Biochemist: The target is a deoxynucleoside kinase domain-containing protein from bdelloid rotifers, possibly just one domain of it. Where does the binder sit?

Structural biologist: On a largely hydrophobic set of strands, with loops and helices around them. All structures and binding outcomes here are computational predictions rather than measurements.

Biochemist: The target sequence is: MLYNDPHRWGFTFQANAQMSLAKLHQQPAKAPVKVMERSIYSARYCFVENLYKNKILQPVEYEILKDCFEVLVSNDSCHLDLIVYLRTSPETCLERIKTRNRPEEHSITLDYLYQLHECHEQWLSSETRTMKTPVLIIDADQTREHVYSETNTHLINLASC

The starting minibinder is: MSREVLIRLTLRTADGPQVQEIAVPLREDRPNGRFVLHIEVPSPERDERLTEALRRAFTAALQ

Computed backbone of the complex, before any changes:
Amino acid sequence: MLYNDPHRWGFTFQANAQMSLAKLHQQPAKAPVKVMERSIYSARYCFVENLYKNKILQPVEYEILKDCFEVLVSNDSCHLDLIVYLRTSPETCLERIKTRNRPEEHSITLDYLYQLHECHEQWLSSETRTMKTPVLIIDADQTREHVYSETNTHLINLASC
Amino acid sequence: MSREVLIRLTLRTADGPQVQEIAVPLREDRPNGRFVLHIEVPSPERDERLTEALRRAFTAALQ
Repeated sequence: MLYNDPHRWGFTFQANAQMSLAKLHQQPAKAPVKVMERSIYSARYCFVENLYKNKILQPVEYEILKDCFEVLVSNDSCHLDLIVYLRTSPETCLERIKTRNRPEEHSITLDYLYQLHECHEQWLSSETRTMKTPVLIIDADQTREHVYSETNTHLINLASC
Repeated sequence: MSREVLIRLTLRTADGPQVQEIAVPLREDRPNGRFVLHIEVPSPERDERLTEALRRAFTAALQ
């Protein structure tokens, strides 16, 4: 979040983030799988939504960010084939943040992590979610140590009907 | 008409293997011919080892 005046800078930060993420979507990749560790969709559905729910964005600012998002994602370069949601509870997130002890993260509260968690659940777990992109949900509370050592995927073609 | 593939991901966990399956539409006209995978971590934490494991697994599956 911007320094000590989020009402002043929240819109500017999100507009800049939106454009930066759109540029990342457009970057060519050499690998057969391009990985986005956050995307323009994360910004729209989690961070912009959270700022609006907390009354940091004015209604007109929120509408502008939504409209700009729709223009940007109409470009096929923002297409996603699959979202893998690493679902982690807010309590586990806080514990991991405290353990790594980064100074810039000292102000992160459990309440903020609950707010982000709720936005993610609305975006990725709700049956009324707005995106058609398939979502694979992985329980990441328990699995980080073991997943590092072994992960496998198998492809099975489905016949078209 | 759409072509779909079933992706089966097996994760080794402390409680044994966890198997997840999802059907994914495959587009022939994807930009750059690339499969675009979005990994969403809800905290500021990055997990480079898990990310790389997923990249390898999906690369192998889509070959």

What does R34→K/E40→R do? Binder R34, in a loop, hydrogen-bonds to the backbone of target A29 and A31. Binder E40, on strand 3, hydrogen-bonds to target S42 and H120 and lies against Y85 and W123.

Structural biologist: The calculation strongly disfavors it, and there is no reliable bound structure to inspect. Reversing a charge in such an engaged position could be costly, but either substitution may be responsible. The start remains the baseline.

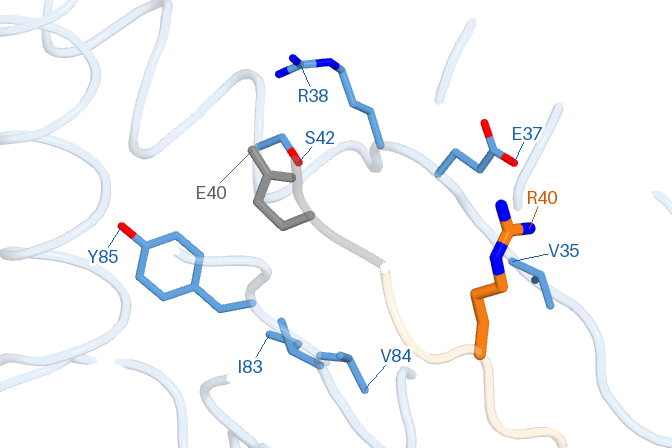
E40→R laid onto the earlier pose near target E37, R38, S42 and Y85, with the old side chain gray, the new one orange and target residues blue. Dashes in these pictures mark polar contacts in a single prediction; the text counts only contacts that most of the models share.

Biochemist: And H38→N/T59→E? Binder H38, on strand 3, hydrogen-bonds to target S39 and S42 and touches R38, L80, I83 and W123. Binder T59, in the helix, only grazes target V33.

Structural biologist: This design is computed to be favorable and becomes the baseline. Binder N38 keeps the bond to target S39 and adds one to the M36 backbone, while binder E59 rests against target P32 and V33. A compact amide may fit better between the target's strands, though the two substitutions can't be credited separately.

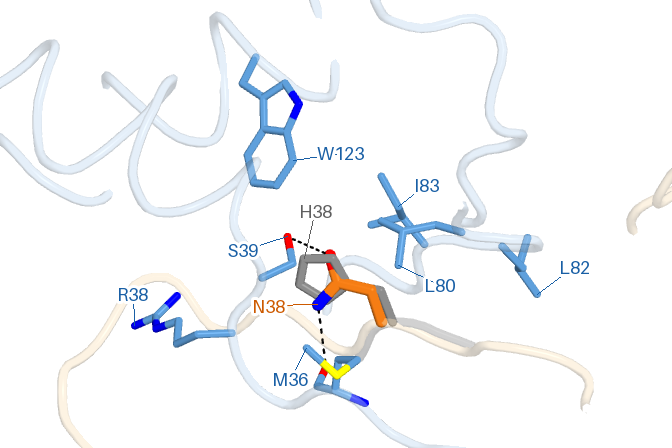
H38→N among target M36, S39, L80 and I83.

Biochemist: What about R3→M/R27→I? Binder R3, on strand 1, brushes target I156, and binder loop residue R27 forms a salt bridge with target D76 and a hydrogen bond with H79.

Structural biologist: The pair is computed to be neutral, so the baseline stays. Both new side chains make only glancing contact. A new salt bridge from binder R30 to target D81 may offset the lost one.

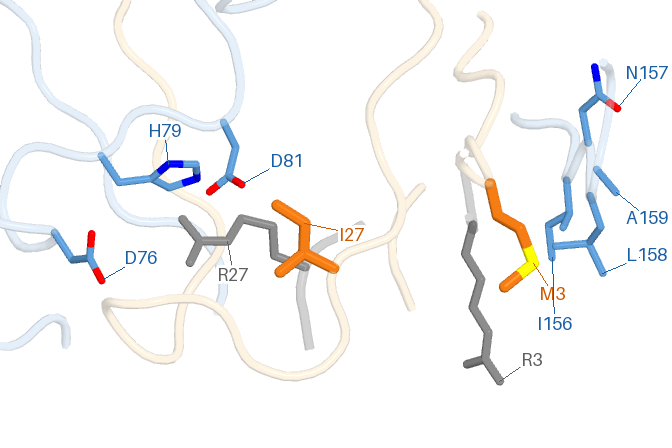
R27→I near target D76, H79 and D81, and R3→M near target I156 and L158.

Biochemist: Binder V36, on strand 3, touches target K34 and L80 and pairs with the D81 and L82 backbone. How does V36→T fare?

Structural biologist: The calculation shows no preference, and valine stays. Threonine loses that packing but keeps backbone bonds to target D81. Its similar branched shape probably preserves the strand.

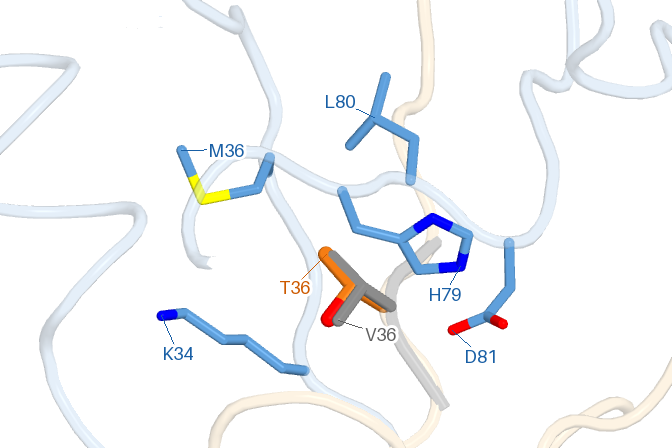
V36→T beside target K34, L80 and D81.

Biochemist: And A60→I, at a helix position with no consistent target contact?

Structural biologist: It makes no appreciable computed difference and isn't kept. Isoleucine finds no lasting partner either, so the extra hydrophobic surface seems to go unused.

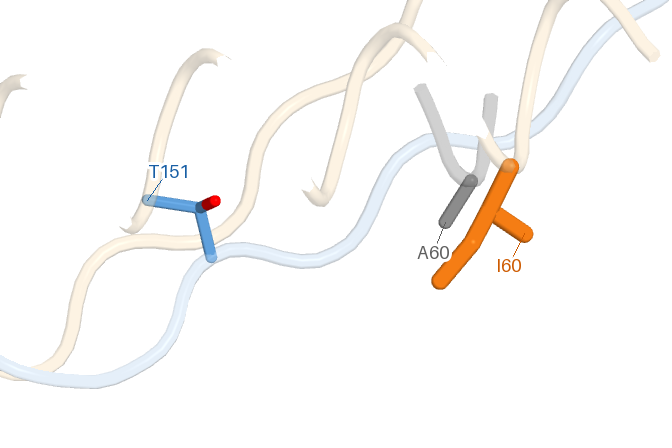
A60→I with target T151.

Biochemist: Binder Q20, on strand 2, only skims target L136 and I137 in this baseline. What does Q20→Y give?

Structural biologist: It is favored by the calculation and joins the baseline. Tyrosine lies across target L136, I137 and I138 and hydrogen-bonds to the D139 backbone. That plausibly suits a hydrophobic patch with a polar edge: the ring covers the patch and the hydroxyl can reach the edge.

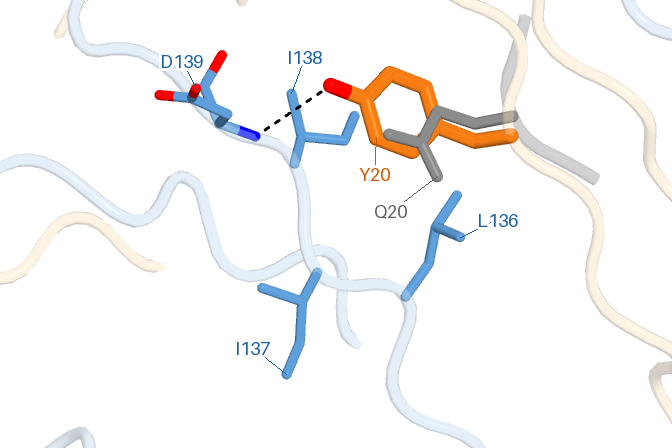
Q20→Y alongside target L136, I137, I138 and D139.

Biochemist: How about P44→I? That proline, in the binder loop after strand 3, sits against target I108 and L116.

Structural biologist: The substitution is computed to be unfavorable and is dropped. Isoleucine touches target E105 and I108, while binder P42 loses target T88 and H117. A bulky, branched residue may force the loop into a poorer fit.

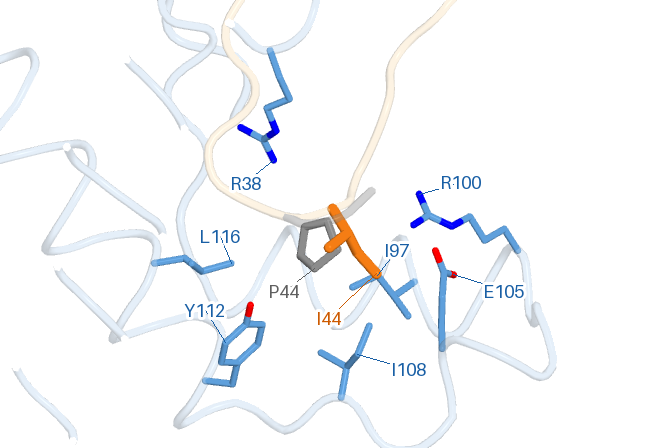
P44→I near target E105, I108 and L116.

Biochemist: In the same loop, binder S43 touches target C93 and makes a backbone hydrogen bond to R38. What happens with S43→D?

Structural biologist: The calculation disfavors it, so serine stays. Aspartate gains a salt bridge to target R100, but the bond to target R38 goes, as do binder P42's contacts with target T88 and H117. The ion pair may not repay the cost of accommodating a charge here.

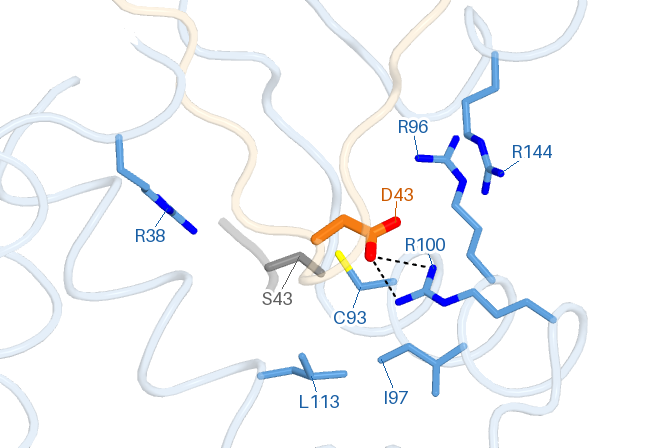
S43→D among target R38, C93, R96 and R100.

Biochemist: And F35→Y? Binder F35, on strand 3, nestles against target V33, D81 and L82.

Structural biologist: That is computed to be unfavorable, leaving the baseline unchanged. The backbone pairing survives, but the ring loses target V33 and L82. The hydroxyl probably sits poorly between those nonpolar side chains.

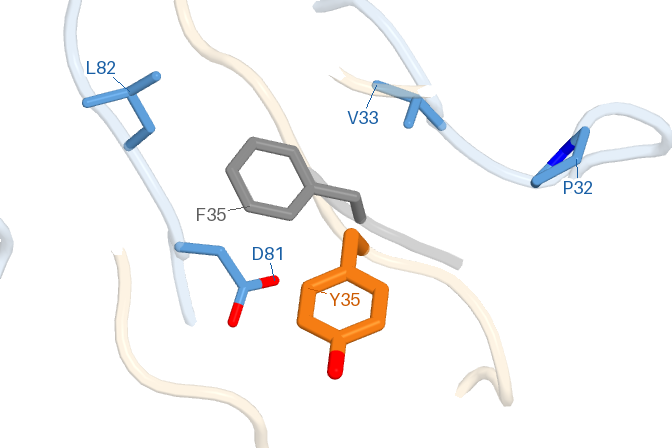
F35→Y near target P32, V33, D81 and L82.

Biochemist: What of P31→D/L54→R? Binder loop residue P31 has no persistent contact here, and binder L54, in the helix, lightly touches target V84, L86 and I138.

Structural biologist: The design is disfavored by the calculation and set aside. The binding pose shifts: binder D31 pairs with the target A29 backbone, binder R54 meets target S20, and binder Y20 loses target L136 and D139. A charge facing hydrophobic strands could drive that, but neither substitution is isolated.

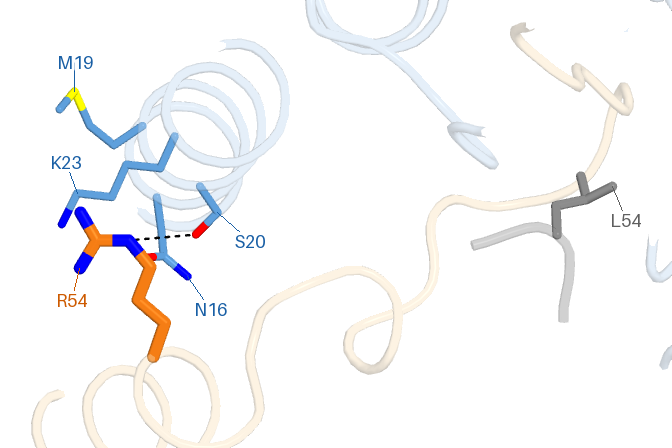
L54→R near target N16, M19, S20 and K23, with the old binder laid onto the new pose.

Biochemist: What does P44→G do to the proline that lies against target I108 and L116?

Structural biologist: Glycine is computed to be favorable and enters the baseline. It hardly touches the target, just brushing R100, but binder S43 now reaches target T88 and binder D15 hydrogen-bonds to target Q142. Taken with the isoleucine result, this suggests the loop benefits from room and flexibility more than from packing at this position.

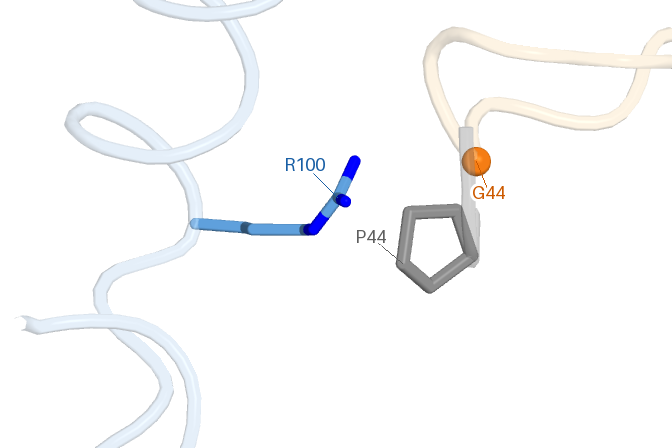
P44→G near target R100, with the old binder laid onto the new pose.

Biochemist: Binder R30, in a loop, makes only passing contact with target D81. How does R30→D fare?

Structural biologist: The calculation is indifferent, and arginine stays. Aspartate has no stable target partner, so the position is probably too peripheral for its charge to matter much.

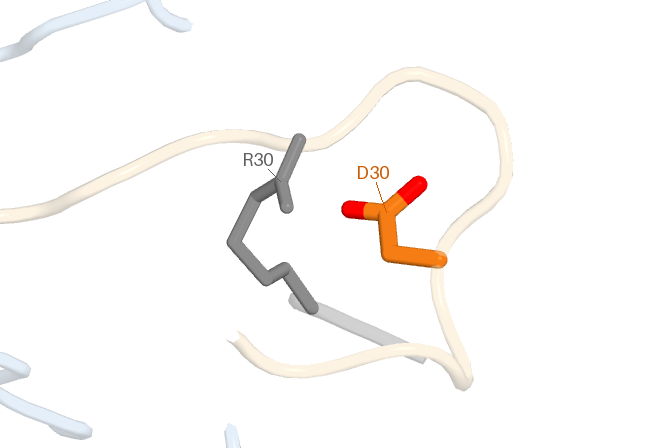
R30→D with the old binder laid onto the new pose and no target residue close enough to draw.

Biochemist: And V41→A, just past strand 3, where the valine touches target L86?

Structural biologist: It is computed to be about even and isn't adopted. Alanine still reaches target L86, and its backbone hydrogen-bonds to target R38. A methyl group appears to be enough.

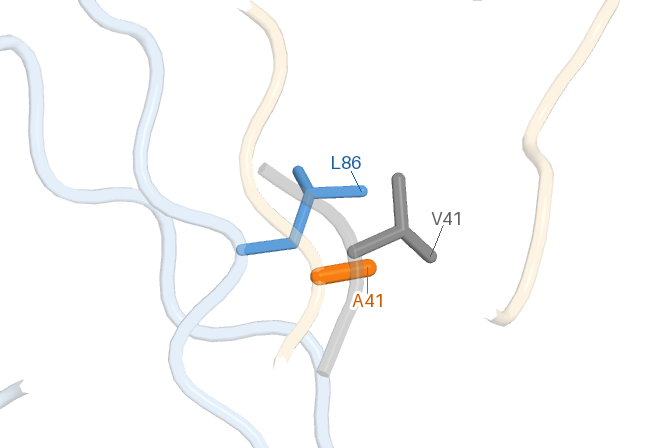
V41→A beside target L86.

Biochemist: What about R46→P/D47→R? These binder loop residues form salt bridges with target E37 and R144, respectively.

Structural biologist: Together they are computed to be unfavorable, so neither is kept. Both bridges vanish. The proline only grazes target R102, and the new arginine hydrogen-bonds to target T143 and Y148 but lies near the positive R96. Poorer charge matching is a likely cause, although proline could also distort the loop.

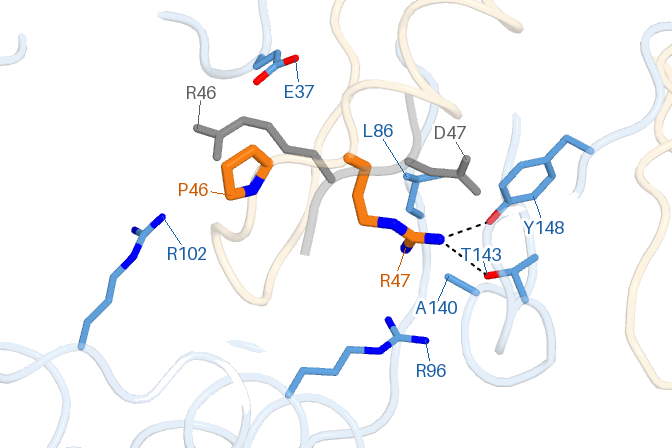
R46→P/D47→R among target E37, R96, R102, T143 and Y148.

Biochemist: How does S43→D behave with glycine next door? Binder S43 now touches target T88 and C93, and its backbone bonds to target R100.

Structural biologist: It is again disfavored by the calculation, and the baseline holds. Aspartate loses target T88 and forms a salt bridge with target R96, while binder E45 switches from R96 to R100. The added acid seems to reshuffle existing pairings without improving the fit.

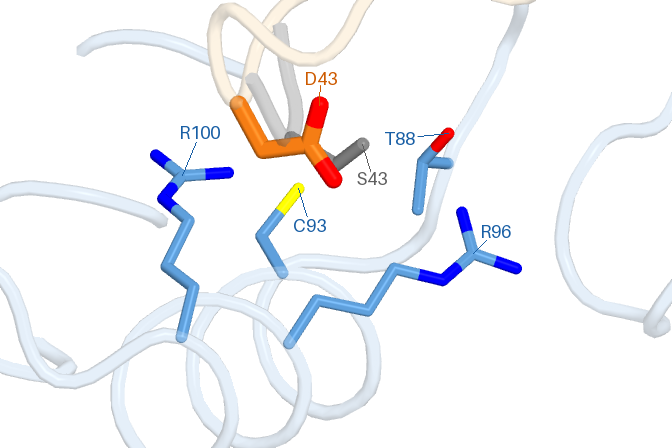
S43→D among target T88, C93, R96 and R100.

Biochemist: Binder I22, on strand 2, lies against target P134 and L136. What does I22→V give?

Structural biologist: Valine is computed to be unfavorable and is not retained. It touches target L82 and L136 but misses P134. Being one carbon shorter, it probably fills this hydrophobic spot less well.

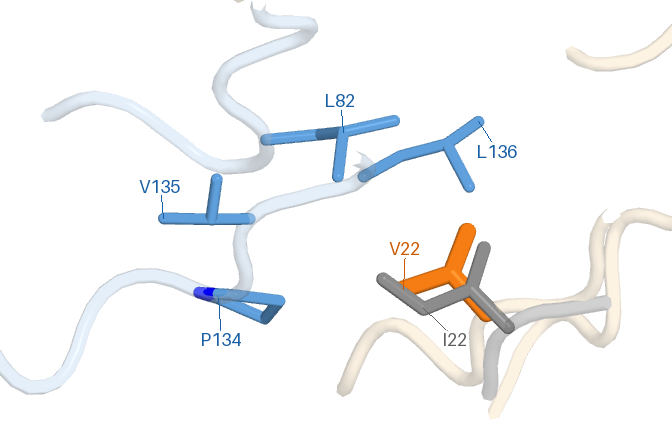
I22→V near target L82, P134 and L136.

Biochemist: And E40→A? In this baseline, binder E40 hydrogen-bonds to target S42 and lies against Y85 and W123.

Structural biologist: The calculation disfavors it by a large margin, so glutamate stays. Alanine keeps the backbone pairing with target V84 and L86 and still touches W123, but loses S42 and Y85. The glutamate side chain therefore looks like an anchor, which also fits the earlier design with arginine here.

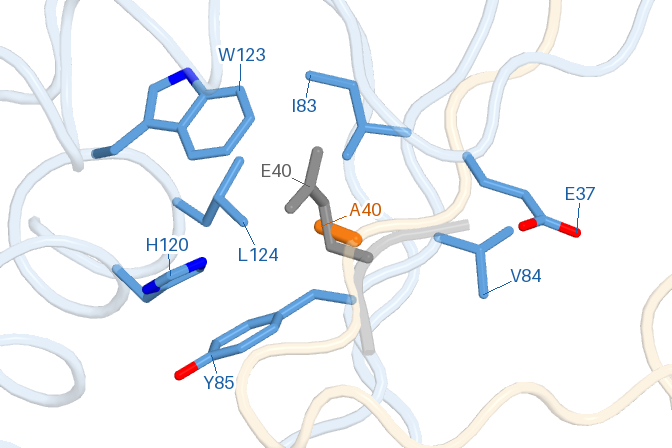
E40→A near target V84, Y85, H120 and W123.

Biochemist: What happens with S43→D/R46→V? Binder S43 contacts target T88, C93 and R100, and binder R46 has its salt bridge to target E37.

Structural biologist: The combination is computed to be strongly unfavorable and is discarded. Aspartate keeps only target C93, valine touches target E37 without a charge to pair, and binder E45 loses target R96. Since S43→D alone costs less on this baseline, losing the arginine probably adds to the damage.

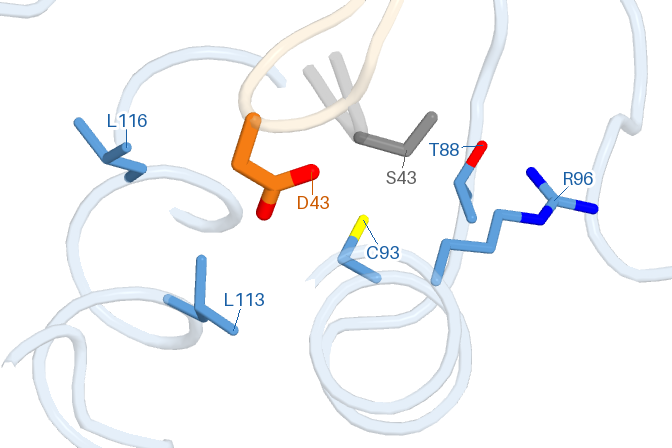
S43→D near target T88, C93 and R96.

Biochemist: Which design is best overall?

Structural biologist: The one carrying Q20→Y/H38→N/P44→G/T59→E. It is strongly favored over the start by the calculation, and its interface is predicted with confidence.

Its sequence is: MSREVLIRLTLRTADGPQVYEIAVPLREDRPNGRFVLNIEVPSGERDERLTEALRRAFEAALQ

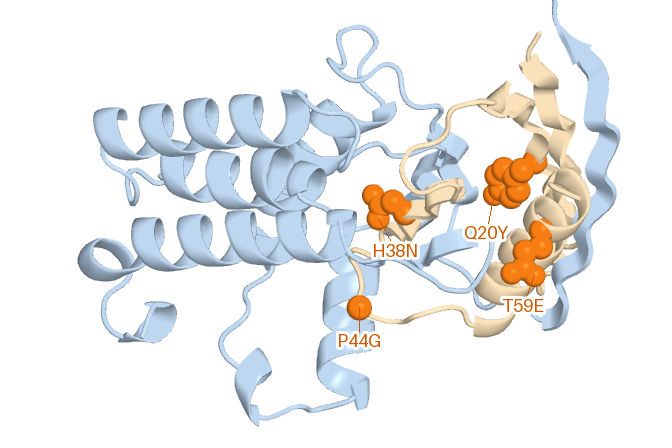
The whole final complex, with the target pale blue, the binder pale orange and side chains that differ from the start as orange spheres.

Biochemist: So what does this target want from a binder?

Structural biologist: The predictions favor backbone pairing, with binder residues 35 to 40 running between target P32 to M36 and D81 to L86, and binder strand 1 alongside the target's C-terminal stretch. They favor binder E40 against target S42, Y85 and W123, and nonpolar F35 and I22 on the hydrophobic strands. Binder Y20 suits the target L136 to D139 patch, while binder N38 and E59 are supported only as a pair.

In the loop after strand 3, they favor serine at 43, glycine at 44, and probably binder R46 and D47 opposite target E37 and R144. Binder positions 30, 36, 41 and 60 tolerate the substitutions tried. The predictions argue against shortening 22 or 40, adding a hydroxyl at 35, an acid at 43 or branched bulk at 44, and, more tentatively, placing a charge at 54.